Client: The target is an excisionase-like domain-containing protein from Burkholderiales.

Target sequence: MECRYCHRQKVAAMSAVLPQKMPRLVPIAEWAKIVFGEHAPCGNTLRRWTHEGRISPQPKRVGNNYFVPPSAEYRGD

Starting nanobody, numbered sequentially along the chain: QVQLQESGGGLVMTGGSLRLSCAVSGRTSSVAVIAWFRQAPGKEREFVSGMLWVTGLTYSADSVKDRFTISRDKTKNTVYLQMNSLKPEDTAVYYCAADTRYSPGTLFPPTGYKYWGQGTQVTVSS

Predicted structure:
């Protein structure tokens, strides 16, 4: 069984320096293309899903756009 | 919770066809993805075909994509697997699986699915 705490603690120990320790974030539309391909929903649907809590982790608003890790998941619940 | 029940399995000759059904009940509005898996004796459970519930987008394993089609009844919570041109190597227990979450990394492995049916046996004879 791998030790997840060792990897997380190394990242946490470095996090006191800068907020840029997070994995890269992409615009929510790019995430949607990754997850749904050519059938990705439109921007209005993605904003609605964000407000309904259907994307995890919760998208971060930067200016007029929402950003998520590329690994974010769609949640039906 | 989500409950799944497969039906439609049986014995069929090589080259024949079967249609499997998966009835979905319980908290069906929470379903994000449904897939068919199969497990032959002595082998690991493997992905056959799946559907993203919210978009209807489908995926099938390369070994079956020309012969098997996943579909759903838009008026019911039922998913189908149409299996054509069956071969002896398609012999397996077929499982319906579902989950309330989806990302591309969780589509193919069985560990991406929380809810499972009991399985239905498909046997293809020469």
């Amino acid at each position: 069984m791998e030790c997840r705490y060792c990897h997380r603690q190394k990242v946490a120990a470095m996090s006191a320096v800068l907020p840029q320790k997070m994995p890269r974030l992409v615009p929510i539309a790019e995430w949607a293309k990754i997850v749904f391909g050519e059938h990705a929903p439109c921007g209005n649907t993605l904003r609605r899903w964000t407000h309904e809590g259907r994307i995890s982790p919760q998208p971060k608003r930067v200016g007029n756009n929402y950003f998520v890790p590329p690994s974010a998941e769609y949640r039906g619940d | 919770q989500v409950q799944l029940q497969e039906s439609g399995g049986g014995l069929v000759m090589t080259g024949g066809s079967l249609r499997l059904s998966c009835a979905v009940s319980g908290r069906t509005s929470s379903v994000a993805v449904i897939a068919w898996f199969r497990q032959a004796p002595g082998k690991e459970r493997e992905f056959v075909s799946g559907m993203l519930w919210v978009t209807g987008l489908t995926y099938s394993a390369d070994s079956v994509k020309d012969r098997f089609t996943i579909s759903r009844d838009k008026t019911k919570n039922t998913v189908y697997l149409q299996m054509n041109s069956l071969k002896p190597e398609d012999t397996a227990v077929y499982y319906c699986a579902a989950d309330t979450r989806y990302s591309p990394g969780t589509l193919f492995p069985p560990t991406g699915y929380k809810y499972w049916g009991q399985g239905t046996q498909v046997t293809v004879s020469s």

Consultant: Every structure here, and every gain, loss or lack of change in binding, is computed rather than measured.

Client: Take S103T+P104D in the nanobody's CDR3. S103 rests against target E73, and P104 against the target's helical I34 and V35. What happens?

Consultant: This mutant is predicted to improve binding and becomes the template, the design that further edits build on. T103 stays against E73 and hydrogen bonds to the backbone of target A72, while D104 keeps I34 but leaves V35. Threonine's branching may hold its hydroxyl in place, though neither edit can be credited separately.

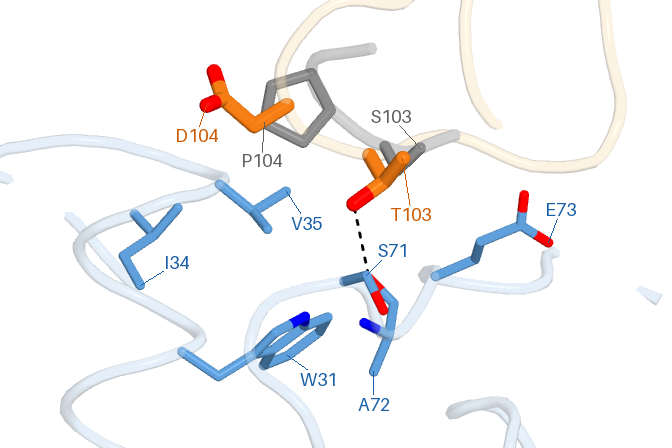
S103T+P104D near target I34, V35, A72 and E73, with old side chains gray, new ones orange and target residues blue. In every panel, a dashed line is a polar contact in that particular model; the discussion ignores those that don't recur across predictions.

Client: What about L52I+R101L? L52 in CDR2 grazes target V35 and F36. R101 in CDR3 forms a salt bridge with target E73 and lies against the like-charged R75.

Consultant: The pair is predicted to impair binding, so the template stays. No reliable binding mode emerges. Leucine cannot form the salt bridge, which may outweigh any relief from repulsion, but isoleucine could also contribute.

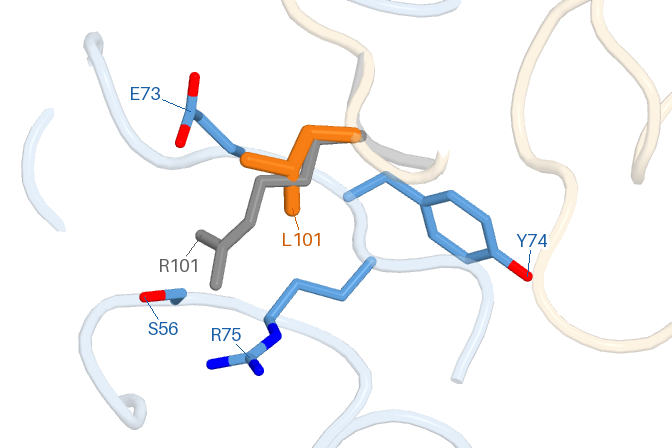
R101L with target E73, Y74 and R75.

Client: And Y102P? This CDR3 tyrosine leans on target V35 and shares a backbone hydrogen bond with target Y74.

Consultant: It is predicted to diminish binding severely, and the nanobody's placement becomes uncertain. Proline removes the aromatic ring and the backbone NH while restricting the loop's shape, so it probably undermines both the packing and the backbone pairing.

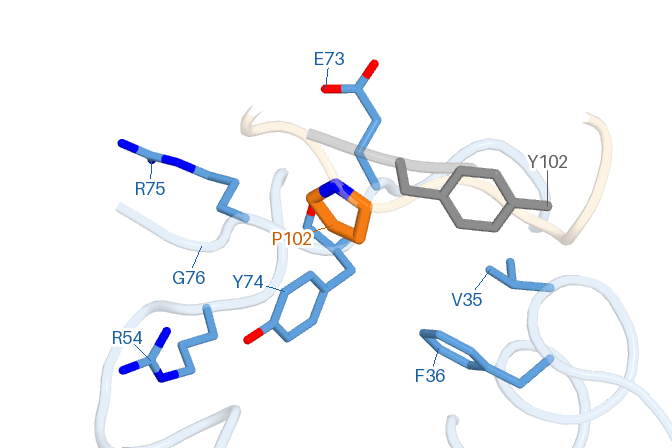
Y102P laid onto the template's pose, with target V35, F36 and Y74.

Client: How does S30Y+Y102F fare? S30 in CDR1 touches the target's terminal D77, and Y102 has its contacts with target V35 and Y74.

Consultant: This one is predicted to be deleterious. Y30 still touches D77, and F102 keeps the backbone bond while contacting target V35, F36 and Y74. But the nanobody shifts: its T55 reaches target W49 and its R101 pairs with D77, while its V54 and T55 both leave F36. Losing that cover over a hydrophobic ring may outweigh the gains, whichever edit causes it.

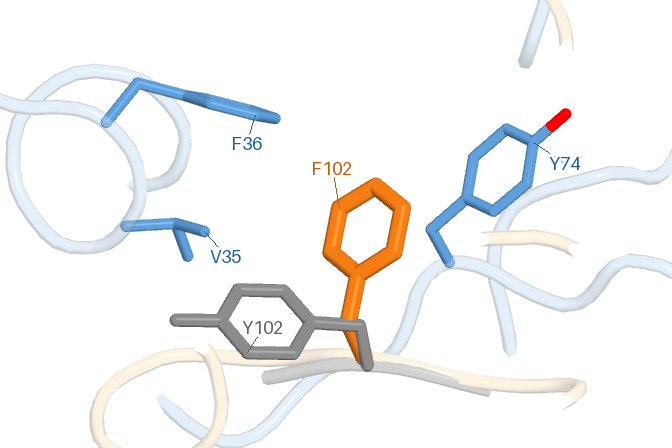
Y102F with target V35, F36 and Y74.

Client: What does S30L+L52F do? S30 sits against target D77, and L52 just brushes target V35 and F36.

Consultant: Binding is predicted to be strongly impaired, with no dependable arrangement of the complex. Both side chains grow, so crowding is plausible, but their effects cannot be separated here.

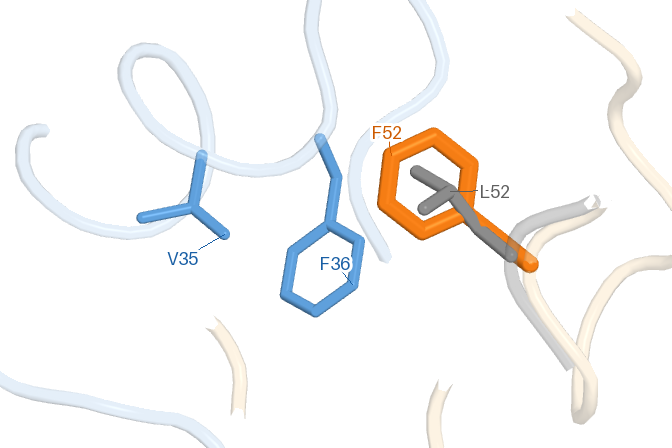
L52F laid onto the template's pose, with target V35 and F36.

Client: Suppose we make D104W, where the template's aspartate contacts target I34.

Consultant: That is predicted to diminish binding. Tryptophan only skims target I34 and V35. Although those neighbors are hydrophobic, the large ring apparently fails to settle against them, leaving little to compensate for the aspartate's contact.

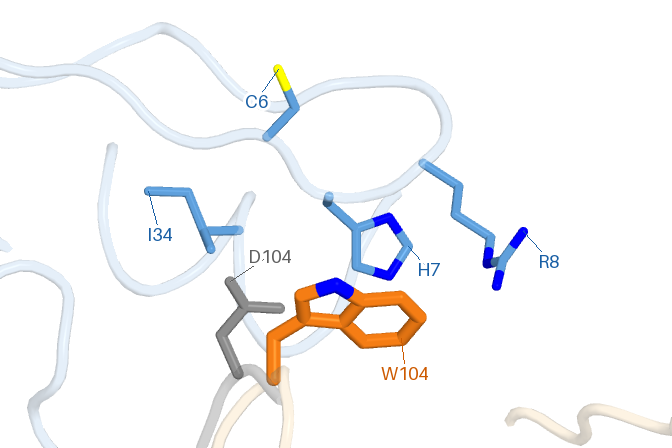
D104W with the old binder laid onto the new pose, showing target C6, H7, R8 and I34.

Client: And T103Y? T103 hydrogen bonds to the backbone of target A72 and rests on E73.

Consultant: The edit is predicted to be highly deleterious, and the complex has no trustworthy geometry. Tyrosine also has a hydroxyl, but carries it much farther from the main chain. It probably cannot reproduce threonine's short reach to A72, and its ring may not fit.

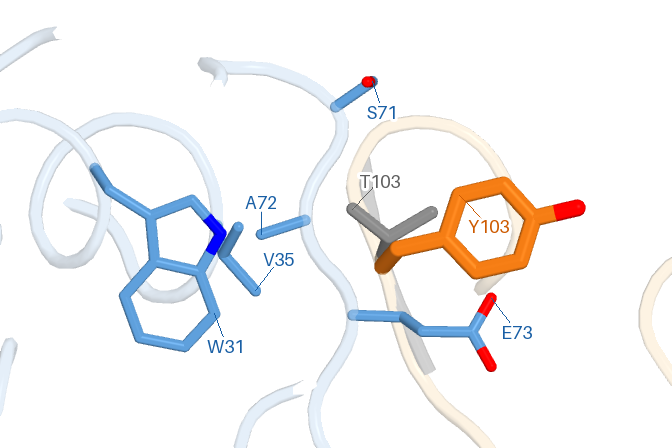
T103Y with target W31, V35, A72 and E73.

Client: What about L52I+Y102W? L52 lightly touches target V35 and F36, while Y102 meets V35 and pairs with the Y74 backbone.

Consultant: Together they are predicted to impair binding greatly, leaving the docking unresolved. Tryptophan can make the same backbone bond in principle, so its bulk beside V35 is one suspect. Isoleucine's different branching, near the same target residue, is another.

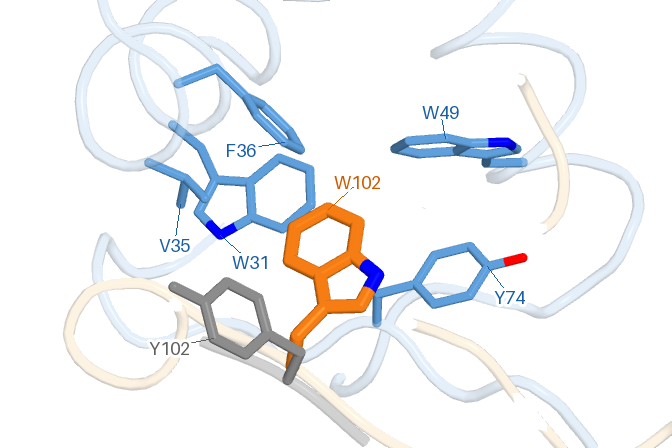
Y102W with target V35, F36, W49 and Y74.

Client: Consider S30Y+T103H. S30 contacts target D77, and T103 contacts target E73 and the A72 backbone.

Consultant: This mutant is predicted to diminish binding sharply, with no well-defined fit. Like tyrosine, histidine puts a ring where a compact hydroxyl reached the target's backbone. That suggests position 103 needs something small, although S30Y may share the blame.

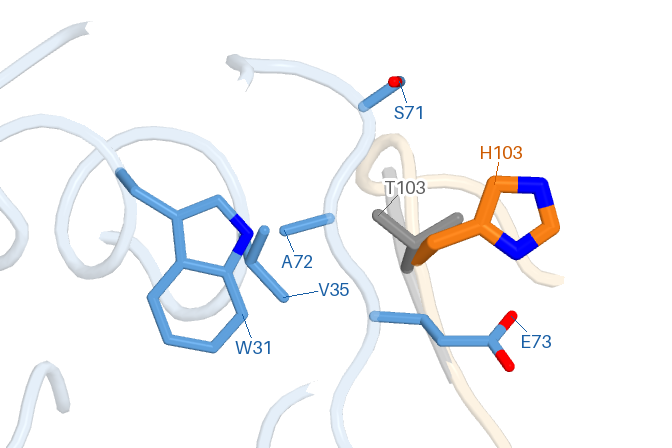
T103H with target V35, A72 and E73.

Client: What does S30L do alone, replacing the serine beside target D77?

Consultant: By itself it is predicted to impair binding, and the nanobody's position is unclear. A larger, greasy side chain is probably a poor neighbor for the charged end of the target. The loss is milder than with S30L+L52F, suggesting that L52F adds harm in that pair.

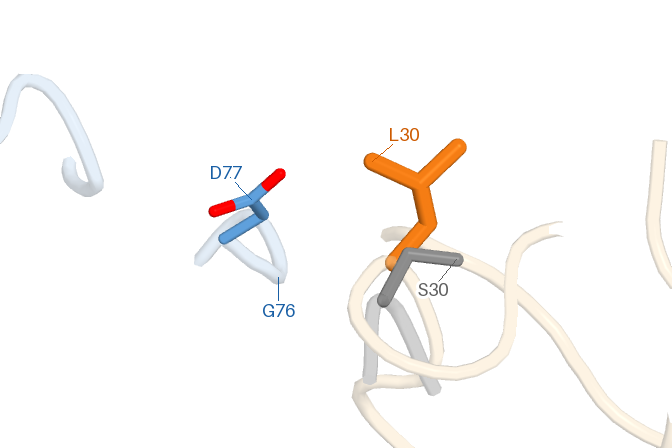
S30L with target G76 and D77.

Client: And S30A, at that same contact with target D77?

Consultant: It is predicted to be neutral, so the template keeps serine. A30 still touches D77, and the nanobody's R27 gains a salt bridge to it without a net benefit. Serine's hydroxyl therefore seems dispensable, and small size may matter more than polarity.

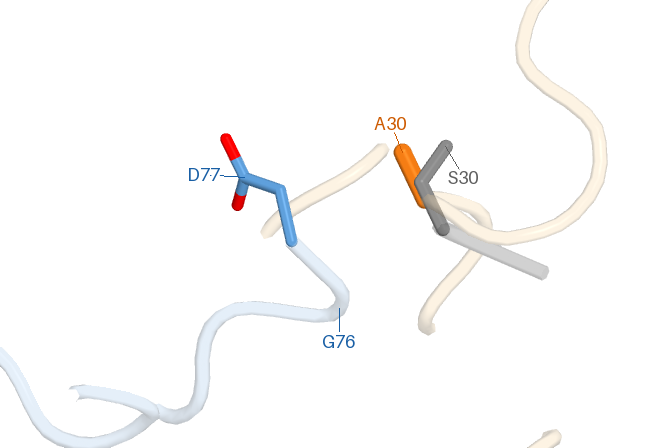
S30A with target G76 and D77.

Client: How about L57I+T100I? L57 in CDR2 has only a glancing contact with target F36. T100 in CDR3 shares a backbone hydrogen bond with target G76.

Consultant: The combination is predicted to be deleterious and yields no convincing complex. Isoleucine at 100 retains the backbone groups but puts hydrocarbon in place of a hydroxyl near the acidic target D77. That may be unfavorable, though L57I's share is unknown.

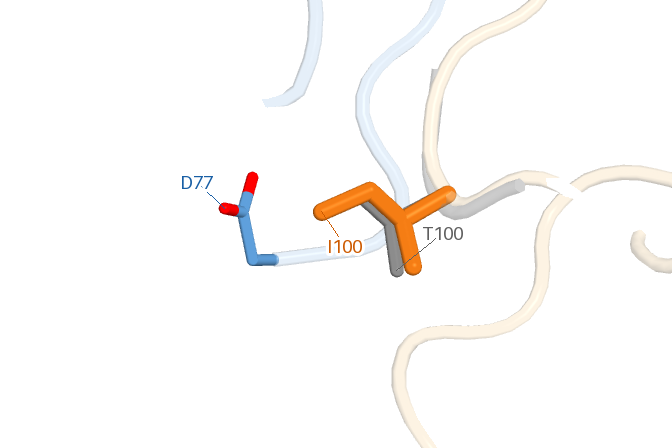
T100I with target D77.

Client: What happens with S30D+R101W? S30 touches target D77, while R101 lies along target E73 and R75, forming a salt bridge with E73.

Consultant: These edits are predicted to diminish binding drastically, and the model cannot place the nanobody with any certainty. Aspartate brings negative charge toward D77, and tryptophan removes the positive partner for E73. Either could hurt on this acidic stretch.

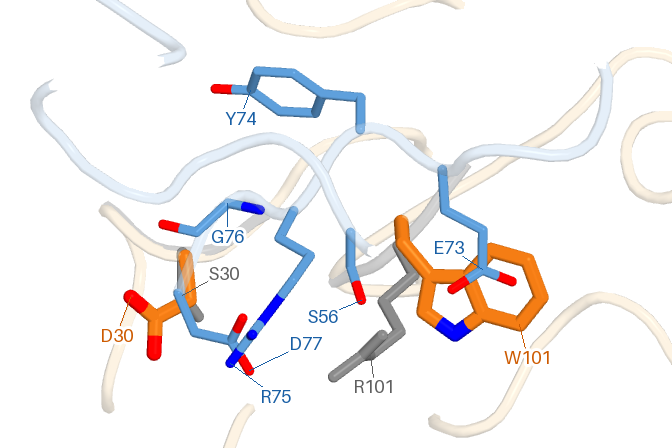
S30D+R101W laid onto the template's pose, with target E73, R75 and D77.

Client: And L57R, replacing the leucine that grazes target F36?

Consultant: Arginine is predicted to boost binding, and it enters the template. R57 hydrogen bonds to the backbone of F36 and lies against target H39, where a helix gives way to a loop. Helix ends often expose carbonyl oxygens, so a long hydrogen bond donor probably suits this spot better than leucine.

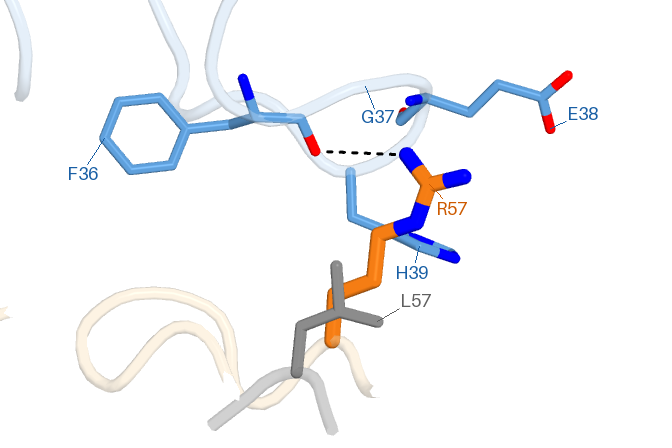
L57R with target F36, G37, E38 and H39.

Client: What about T55V? This CDR2 threonine sits against target F36 and H39.

Consultant: The swap is predicted to be beneficial and is carried forward. V55 keeps both neighbors, and the nanobody's T100 picks up contact with target D77. Valine has nearly threonine's shape, with a methyl replacing the hydroxyl, so it likely covers those rings without the cost of burying a polar group.

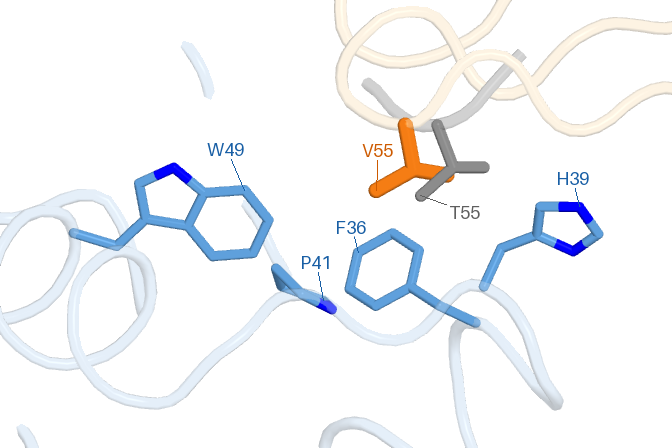
T55V with target F36, H39, P41 and W49.

Client: Take D104E+G112S, both in CDR3. D104 contacts target I34, and G112 has no consistent contact with the target.

Consultant: This mutant is predicted to improve binding and becomes the template. E104 still rests on I34, and S112 makes no lasting contact, so the contacts do not explain the gain. Glutamate's extra methylene might fit I34 better, or serine might steady the loop.

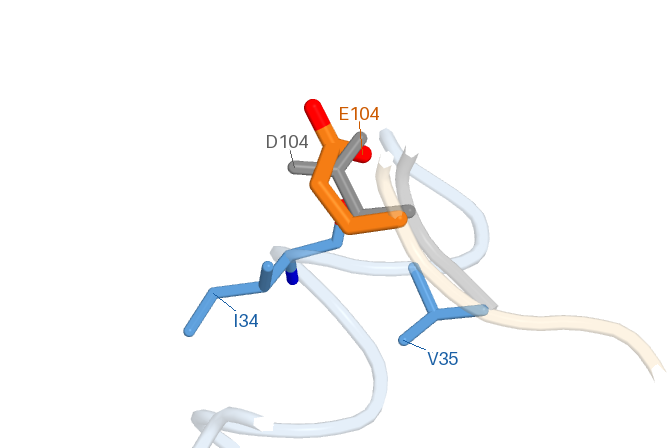
D104E with target I34 and V35.

Client: And L52V+P109L? L52 now rests on target F36, while P109 in CDR3 makes no regular contact with the target.

Consultant: Binding is predicted to be impaired, so the template is unchanged. V52 still meets F36, the nanobody's Y102 gains contact with it, and L109 remains without a steady partner. Nothing there explains the loss. Valine may fill the space less well, or removing proline may loosen CDR3.

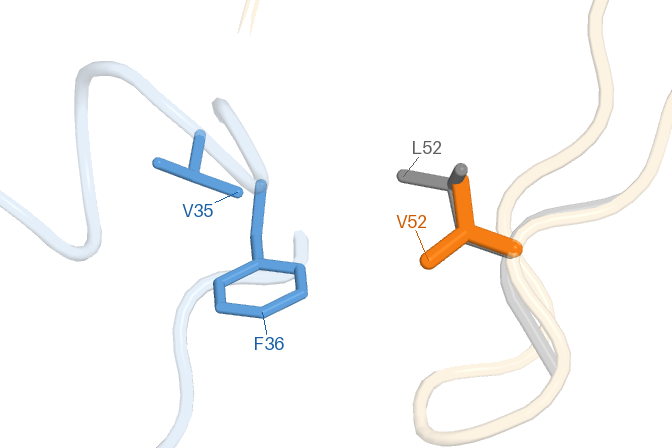
L52V with target V35 and F36.

Client: Which design comes out best overall?

Consultant: The template carrying T55V+L57R+S103T+P104E+G112S relative to the start. It is predicted to improve binding greatly over the starting nanobody, and its interface is modelled with confidence.

Final sequence: QVQLQESGGGLVMTGGSLRLSCAVSGRTSSVAVIAWFRQAPGKEREFVSGMLWVVGRTYSADSVKDRFTISRDKTKNTVYLQMNSLKPEDTAVYYCAADTRYTEGTLFPPTSYKYWGQGTQVTVSS

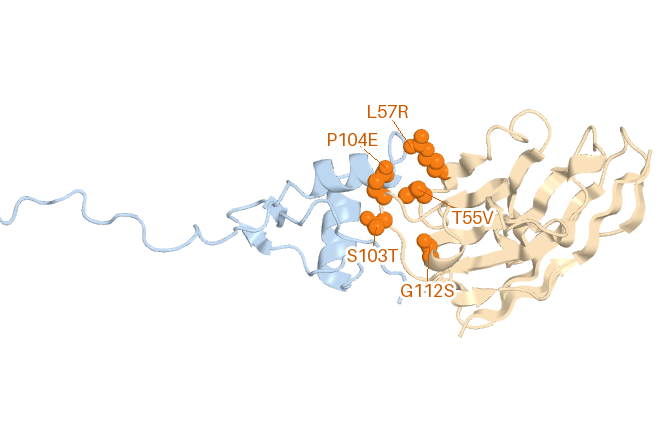
The whole final complex, with the target pale blue, the nanobody pale orange and side chains that differ from the start as orange spheres.

Client: What does this target want from a binder?

Consultant: The predictions favor compact hydrophobic CDR2 side chains around target F36: L52, V54, which also meets target W49 and Y74, and V55. Beside them, R57 supplies a long donor for the F36 backbone.

Along the target's tail, they favor CDR3 backbone pairing, with T100 bonded to target G76 and Y102 to target Y74. T100 also hydrogen bonds to target D77, positive R101 pairs with target E73, and the Y102 ring covers target V35. A small hydroxyl side chain at 103 reaches the target's A72 backbone, and glutamate at 104 rests on target I34. In CDR1, A32 meets target Y74, and position 30 does best with serine or alanine.

They disfavor leucine at 30, proline at 102, tyrosine at 103 and tryptophan at 104. Replacing L52, T100 or R101, or changing the ring at 102, also looks risky, though that evidence comes only from combined edits.